# Editing a minibinder against a Marinobacter DUF6285 protein

The target was a DUF6285 domain-containing protein from Marinobacter.

Target sequence: MINEPDSRDLLTEARQVLLDSLVPDLAGEHKYQALMIANAMGMAIREIEQRAQGEPEATDRSLSKFMAGHQLPDDPSKGEQTLARALRDRRLDGDDPELRSVLKGMTEARLRINNPGFLK

Starting binder: DEALKERIKSTISHLELIIAFAEASKYKDDEKVKNIVPAIKDYISQLQKLAAKEELSADDINEAFGSIANGLGDALILLDVLDELDANN

In silico complex, binder last:
Amino acid sequence: MINEPDSRDLLTEARQVLLDSLVPDLAGEHKYQALMIANAMGMAIREIEQRAQGEPEATDRSLSKFMAGHQLPDDPSKGEQTLARALRDRRLDGDDPELRSVLKGMTEARLRINNPGFLK
Amino acid sequence: DEALKERIKSTISHLELIIAFAEASKYKDDEKVKNIVPAIKDYISQLQKLAAKEELSADDINEAFGSIANGLGDALILLDVLDELDANN
């Protein structure tokens, strides 16, 4: 049988127990620490989900396609630094709607992990 | 600590790109754009200090989570403002 709970399901259950059963009985510094742990678990859950859906790879492809179309070095580890330098050097247009769309997608992907409530 | 510091550094890189984009825009002097950019720079500064620490306390970790979340939120707001300015002009 390959229908085991995945890491996301286990973390979701653990996080729910923490929030529902433990946090209400805590106060002060321990409550603060428990909420921090729950937040970190939430981010881990969402990161696992994003990777399962292939979003990091799709975001990387969108960035790489844009950079290749503008004859910029296609180094995935330094792509954002290269874009920032190109903008500062006026080799890229700060009013380019294609670049703005790429940047929005990258920002939204990061928010899905770090603050999904912002995206609603 | 190692995974969080990588997330911090990745976030800083992205936020610096967003600032570079806004500062290269013809709308860089718009009131909303002008007010959001310093807020993002402040989050970058906070994140840089946290990434430089040898060990992160629970308070430091929560500060990092908050700065990442708020910095990214402001980045998206900035990009949305630029979209609206283009759409209205």

All structures and binding outcomes here were computed, and none was tested by experiment.

1. The edit N62F replaced a binder helix 3 asparagine that hydrogen-bonded to target Tyr32 and lay against it and Met36. With this edit, the binder was predicted to bind about as well as before. Phenylalanine touched both residues without the hydrogen bond, suggesting that the bond was dispensable. The starting binder remained the working design.

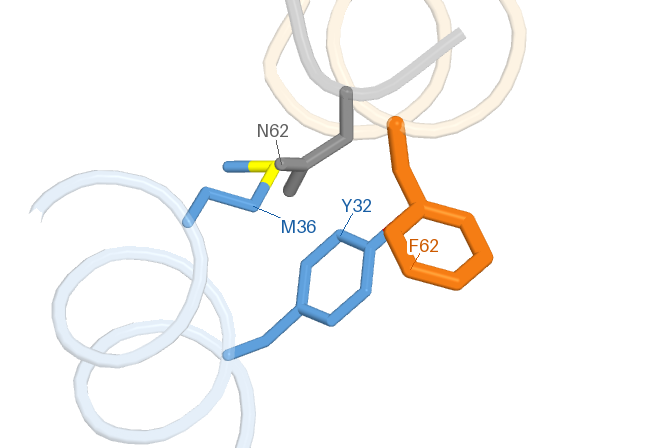
N62F, with the old side chain in gray, the new one in orange, and target Tyr32 and Met36 in blue. Throughout, dashed lines are the polar contacts of just the one model drawn; the text follows the consensus of the predictions, so the two can differ.

2. I61F and N62T changed neighbors that both touched target Met36, with Asn62 also bonding to Tyr32. Predicted binding stayed where it was. Phe61 still met Met36, Thr62 made no lasting contact, and binder Arg7 reached target Met43. This patch seemed tolerant, and neither edit was kept.

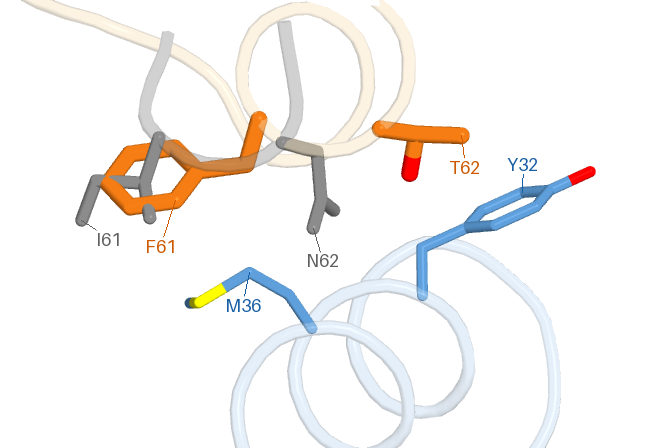
I61F and N62T beside target Tyr32 and Met36.

3. F21L altered a helix 1 residue lying among target Leu87, Gly94, Leu99, Arg100 and Leu103, while L76K altered a helix 3 residue against target Lys104, Thr107, Glu108, Leu111 and Phe118. Together they rendered the binder more potent in the prediction. Leu21 kept the same partners. Lys76 formed a salt bridge with Glu108 and lay along Leu111, Phe118 and Leu119. Lysine's charged tip and hydrocarbon stem plausibly suited that mixed surface, although neither edit was tested alone. Both entered the working design.

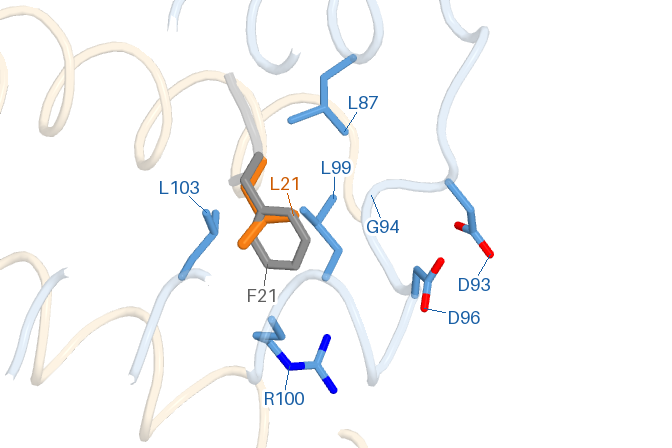
F21L among target Leu87, Gly94, Leu99, Arg100 and Leu103.

4. D59E, S67L and G73A all fell in helix 3. Asp59 had hydrogen-bonded to target Tyr32 near the like-charged Glu29, Ser67 had no stable partner, and Gly73 grazed target Leu111 and Phe118. Carrying these edits, the modelled complex appeared more stable than the working design. Glu59 only brushed Tyr32 but no longer crowded Glu29, Leu67 stayed off the target, and Ala73 rested on Phe118. Reduced repulsion, added packing or a steadier helix could each have contributed. All three were carried forward.

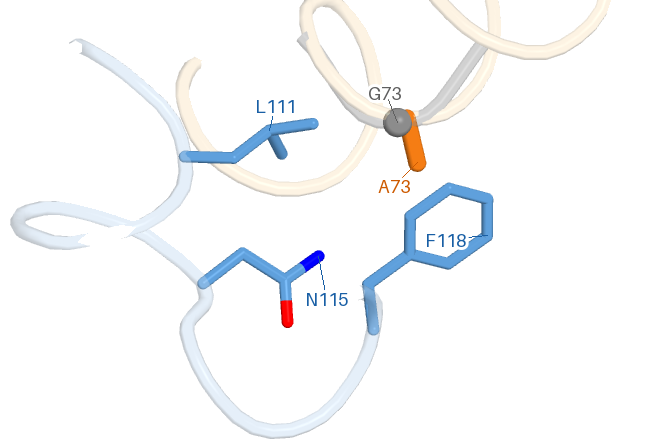
G73A near target Leu111, Asn115 and Phe118.

5. Y27H changed a loop tyrosine that skimmed target Asp95, and L79R replaced a leucine nestled against target Arg100, Leu103 and Lys104. In predicted binding, this variant was impaired. His27 remained peripheral. Arg79 bonded to the backbone of Arg100 but left Leu103 and brought two positive charges together. The salt bridges from binder Lys76 and Asp80 also disappeared. Repulsion and lost hydrophobic packing were likely causes, though Y27H could not be excluded. Both edits were dropped.

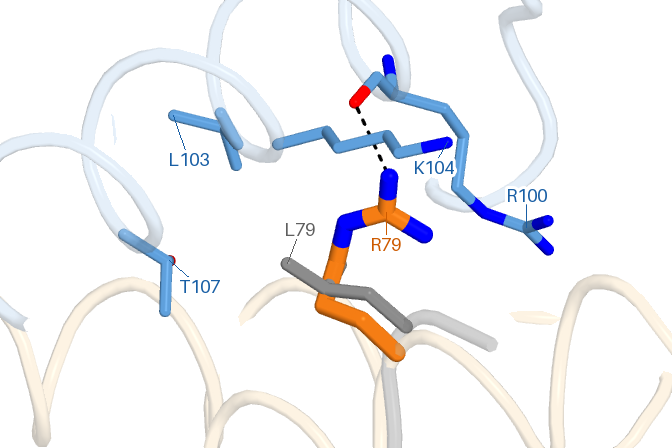
L79R with target Arg100, Leu103, Lys104 and Thr107.

6. D1S replaced the binder's first residue, which had no lasting contact with the target. The binder ended up with better predicted binding. Ser1 made no lasting contact either, so the interface offered no explanation. The edit joined the working design.

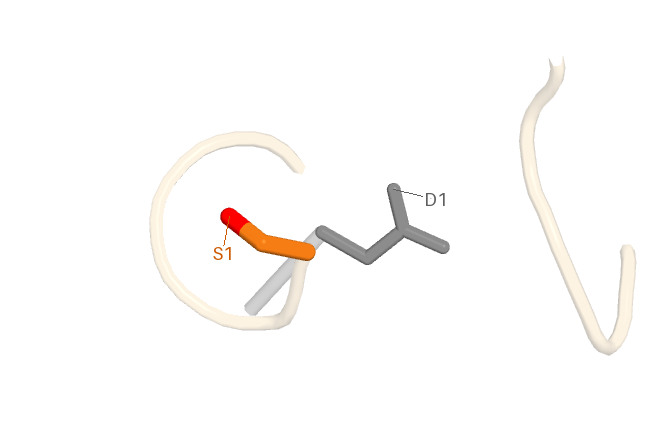
D1S, with no target residue close enough to draw.

7. D83I removed a helix 3 aspartate that formed salt bridges with target Arg100 and Lys104. Computed binding held level. Ile83 leaned on Arg100, as did binder Asp86, while binder Lys76 lost its salt bridge. New packing may have offset the lost charge pairs. Asp83 was retained.

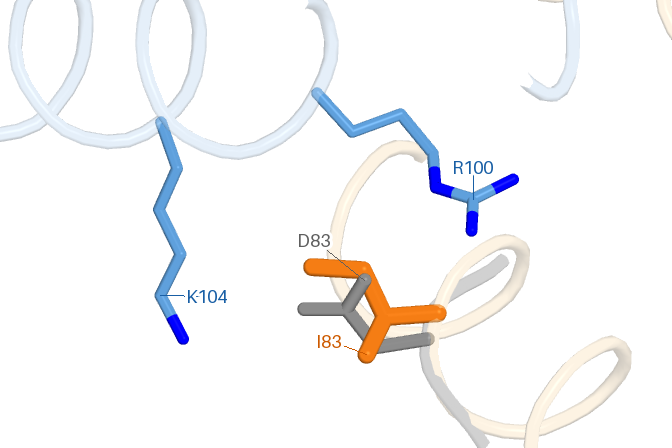
D83I beside target Arg100 and Lys104.

8. L21F restored phenylalanine where leucine touched target Leu87, Gly94, Leu99 and Leu103, and D83E lengthened the acid bridging target Arg100 and Lys104. The pair left the binder's expected potency equal to that of the working design. Both new side chains rested against Arg100, and Glu83 kept only the Lys104 bridge. The hydrophobic patch apparently accepted either leucine or phenylalanine. Neither edit was adopted.

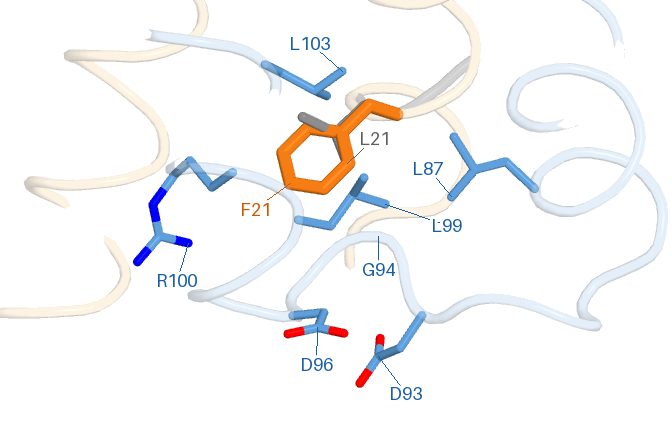
L21F among target Leu87, Gly94, Leu99, Arg100 and Leu103.

9. E59I and A73G changed residues resting on target Tyr32 and Phe118, respectively. The modelled complex appeared as stable as before. Ile59 preserved the Tyr32 contact, whereas Gly73 only grazed Leu111 and Phe118. The alanine methyl therefore seemed inessential, unless isoleucine compensated. The working design stood.

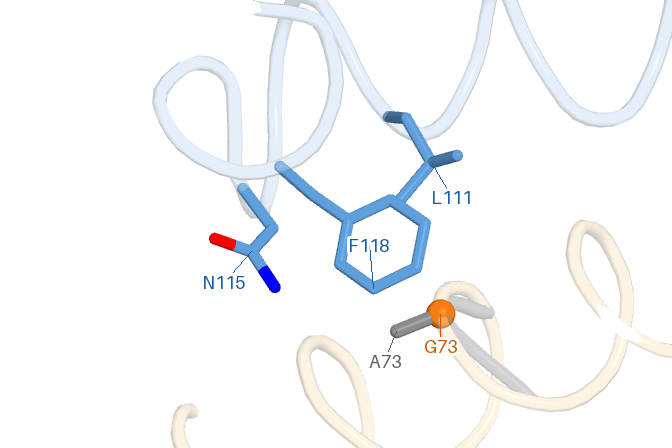
A73G near target Leu111, Asn115 and Phe118.

10. H14N replaced a helix 1 histidine that hydrogen-bonded to target Glu80 and Thr107 and also pressed against Met106 and Arg110. Binding-wise, the variant was predicted to be unchanged. Asparagine lost much of the packing but still bonded to Glu80 and Thr107, suggesting that polar pairing could suffice without the ring. His14 stayed.

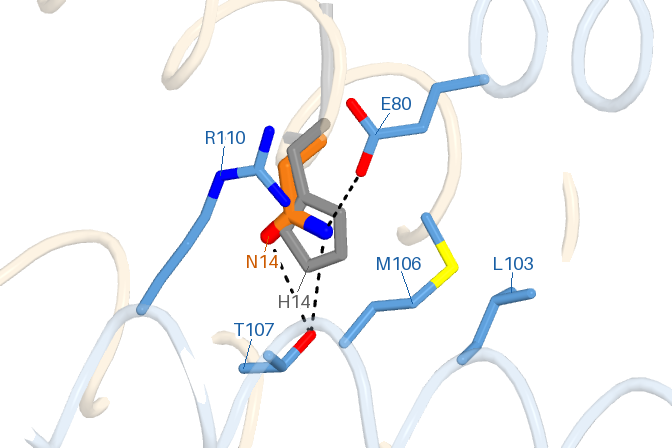
H14N with target Glu80, Met106, Thr107 and Arg110.

11. L82R put a charge late in helix 3, where leucine touched target Arg100. The binder was computed to bind about as well as before. Arg82 gained a salt bridge to target Asp95 but sat near the positive Arg100, which lost its bridge to binder Asp86. These effects may have cancelled, and the edit was set aside.

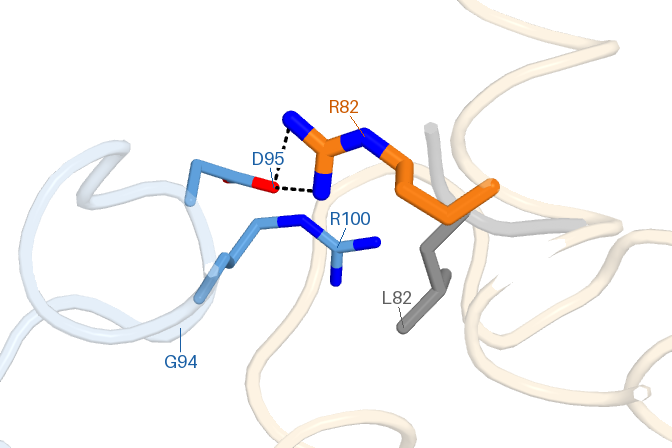
L82R near target Gly94, Asp95 and Arg100.

12. L17V, A24L and I61K came together. Leu17 had touched target Glu80, Leu83, Ala84 and Leu103, Ala24 met target Leu87 and Arg90, and Ile61 met target Met36. Predicted binding stayed about the same. The smaller Val17 lost Ala84, the larger Leu24 reached target Arg88, and Lys61 still lay on Met36. Binder Glu23 also paired with Arg88, so gains perhaps balanced losses along helix 1. None was kept.

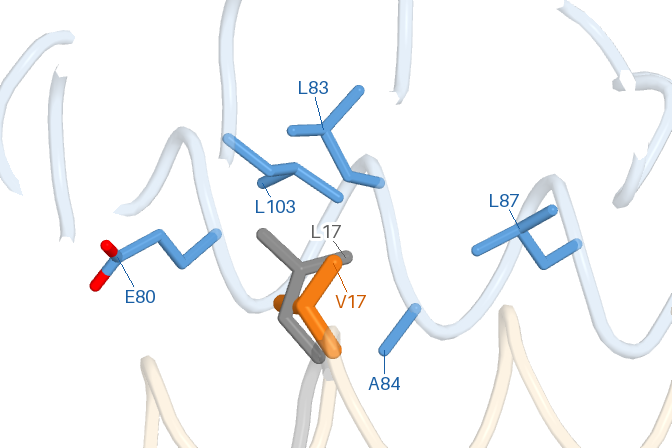
L17V among target Glu80, Leu83, Ala84 and Leu103.

13. R7H, A73I and L82P replaced an arginine paired with target Glu47, an alanine on target Phe118 and a leucine on target Arg100. They rendered the binder less potent in the prediction. His7 traded the salt bridge for a hydrogen bond to target Asn114. Ile73 and Pro82 kept their partners, but binder Ala69 and Ile77 lost target Asn115 and Phe118, respectively. Proline may have distorted helix 3, or the branched isoleucine may have displaced its neighbors. All three edits were discarded.

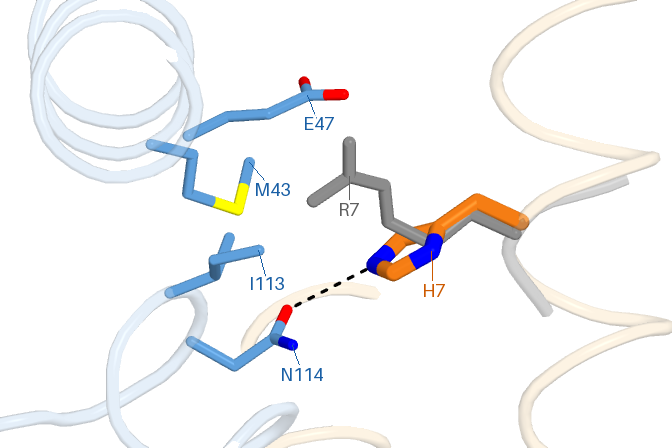
R7H near target Met43, Glu47, Ile113 and Asn114.

14. N62D, A73N and L82F changed residues that met the target at Tyr32 and Met36, at Phe118, and at Arg100, respectively. The modelled complex appeared as stable as the working design. Asp62 hydrogen-bonded to Tyr32, and Phe82 lay on Arg100. Asn73 bonded to target Asn115 as binder Ala69 lost its own bond there, possibly an even exchange. The edits were not carried forward.

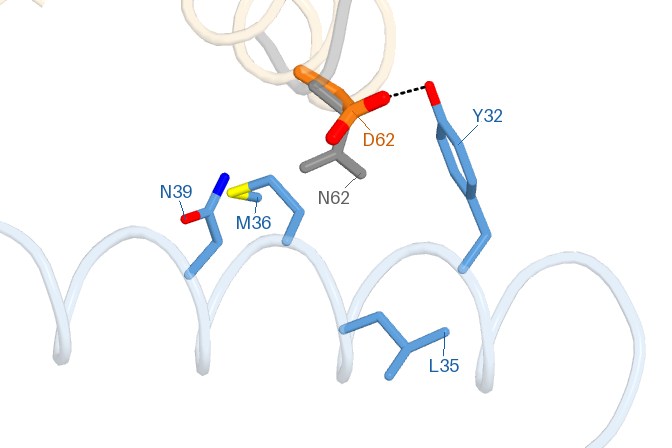
N62D beside target Tyr32, Leu35, Met36 and Asn39.

15. S13Y enlarged a serine that skimmed target Glu80 and Gln81, and K76W replaced the lysine paired with target Glu108. Predicted binding was essentially unchanged. Tyr13 rested on Gln81, while Trp76 spread across target Lys104, Thr107, Glu108, Leu111 and Phe118. Broader packing may have substituted for the salt bridge. Neither edit was retained.

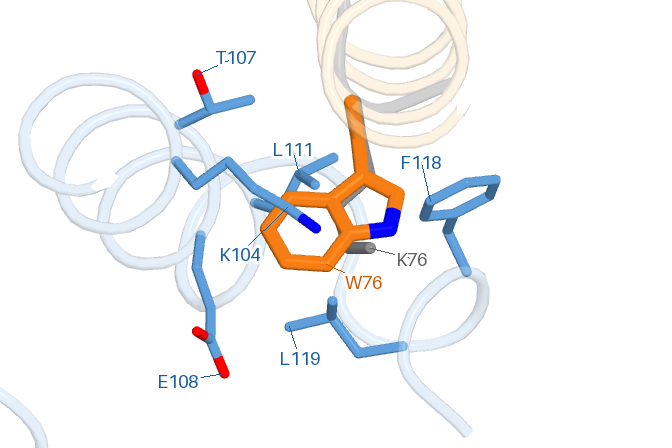
K76W with target Lys104, Thr107, Glu108, Leu111 and Phe118.

16. R7Q, S13V and L82V altered the salt bridge to target Glu47, the faint contact with target Glu80 and Gln81, and the packing against target Arg100. The binder ended up with much the same predicted binding. Gln7 bonded to target Asn114, Val13 settled against Glu80 and Gln81, and Val82 kept Arg100. The Glu47 bridge thus seemed expendable, pointing tentatively to the helix 3 edits as the trouble in variant 13. The working design stayed as it was.

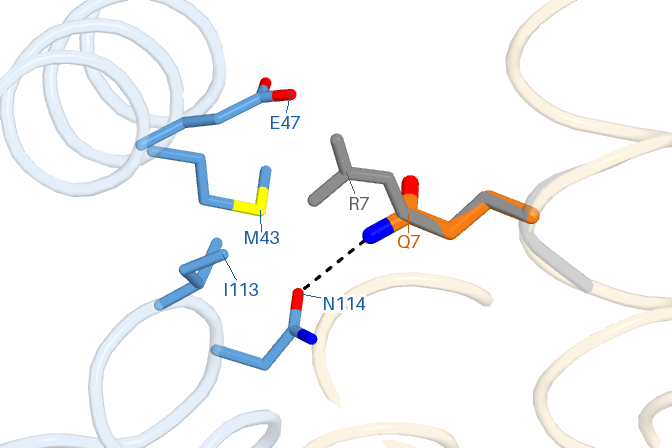
R7Q near target Met43, Glu47, Ile113 and Asn114.

17. Y27F removed the hydroxyl from the loop tyrosine that brushed target Asp95. Computed binding stayed where it was. Phenylalanine made equally faint contact, so the hydroxyl probably contributed little. The edit was not kept.

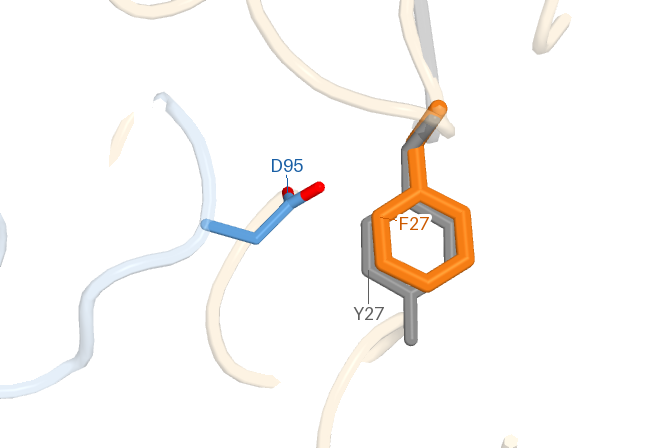
Y27F beside target Asp95.

The best design overall was variant 6, carrying D1S, F21L, D59E, S67L, G73A and L76K. Its predicted binding was far better than that of the starting binder, and its interface was modelled with confidence.

Final binder: SEALKERIKSTISHLELIIALAEASKYKDDEKVKNIVPAIKDYISQLQKLAAKEELSAEDINEAFGLIANGLADAKILLDVLDELDANN

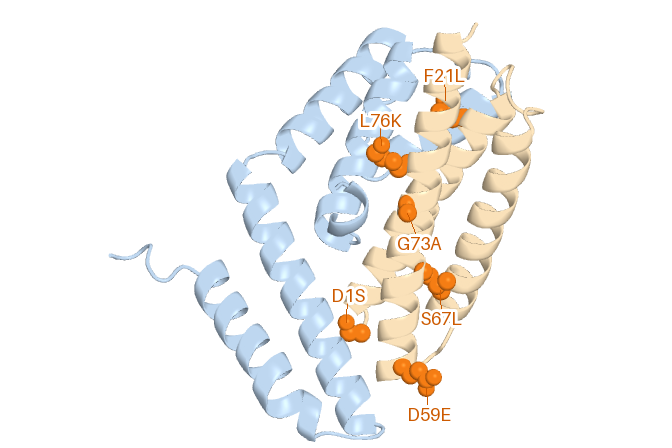
The whole final complex, with the target in pale blue, the binder in pale orange and side chains that differ from the start as orange spheres.

Taken together, the predictions favored two binder helices presenting hydrophobic side chains edged by polar ones. On helix 1, positions 17, 18, 20, 21 and 24 covered the target patch around Leu83, Leu87 and Leu103, with leucine or phenylalanine acceptable at 21. Histidine or asparagine at 14 supplied hydrogen bonds to target Glu80 and Thr107. On helix 3, Phe65, Ile68, Leu72 and Ile77 provided packing, although no edit tested them. Position 76 suited a long side chain, lysine or tryptophan, spanning target Glu108, Leu111 and Phe118. Binder Leu79 and the acids at 80, 83 and 86 complemented target Arg100 and Lys104, though the charge at 83 was replaceable.

Binder positions 13, 59, 61 and 62 tolerated varied chemistry, and the only gain traceable to a single edit came from serine at position 1, outside the interface. The predictions disfavored the combinations that placed arginine at 79, against the target's positive patch, or proline at 82 together with isoleucine at 73. Those are the choices to avoid, with the caution that none was tested alone.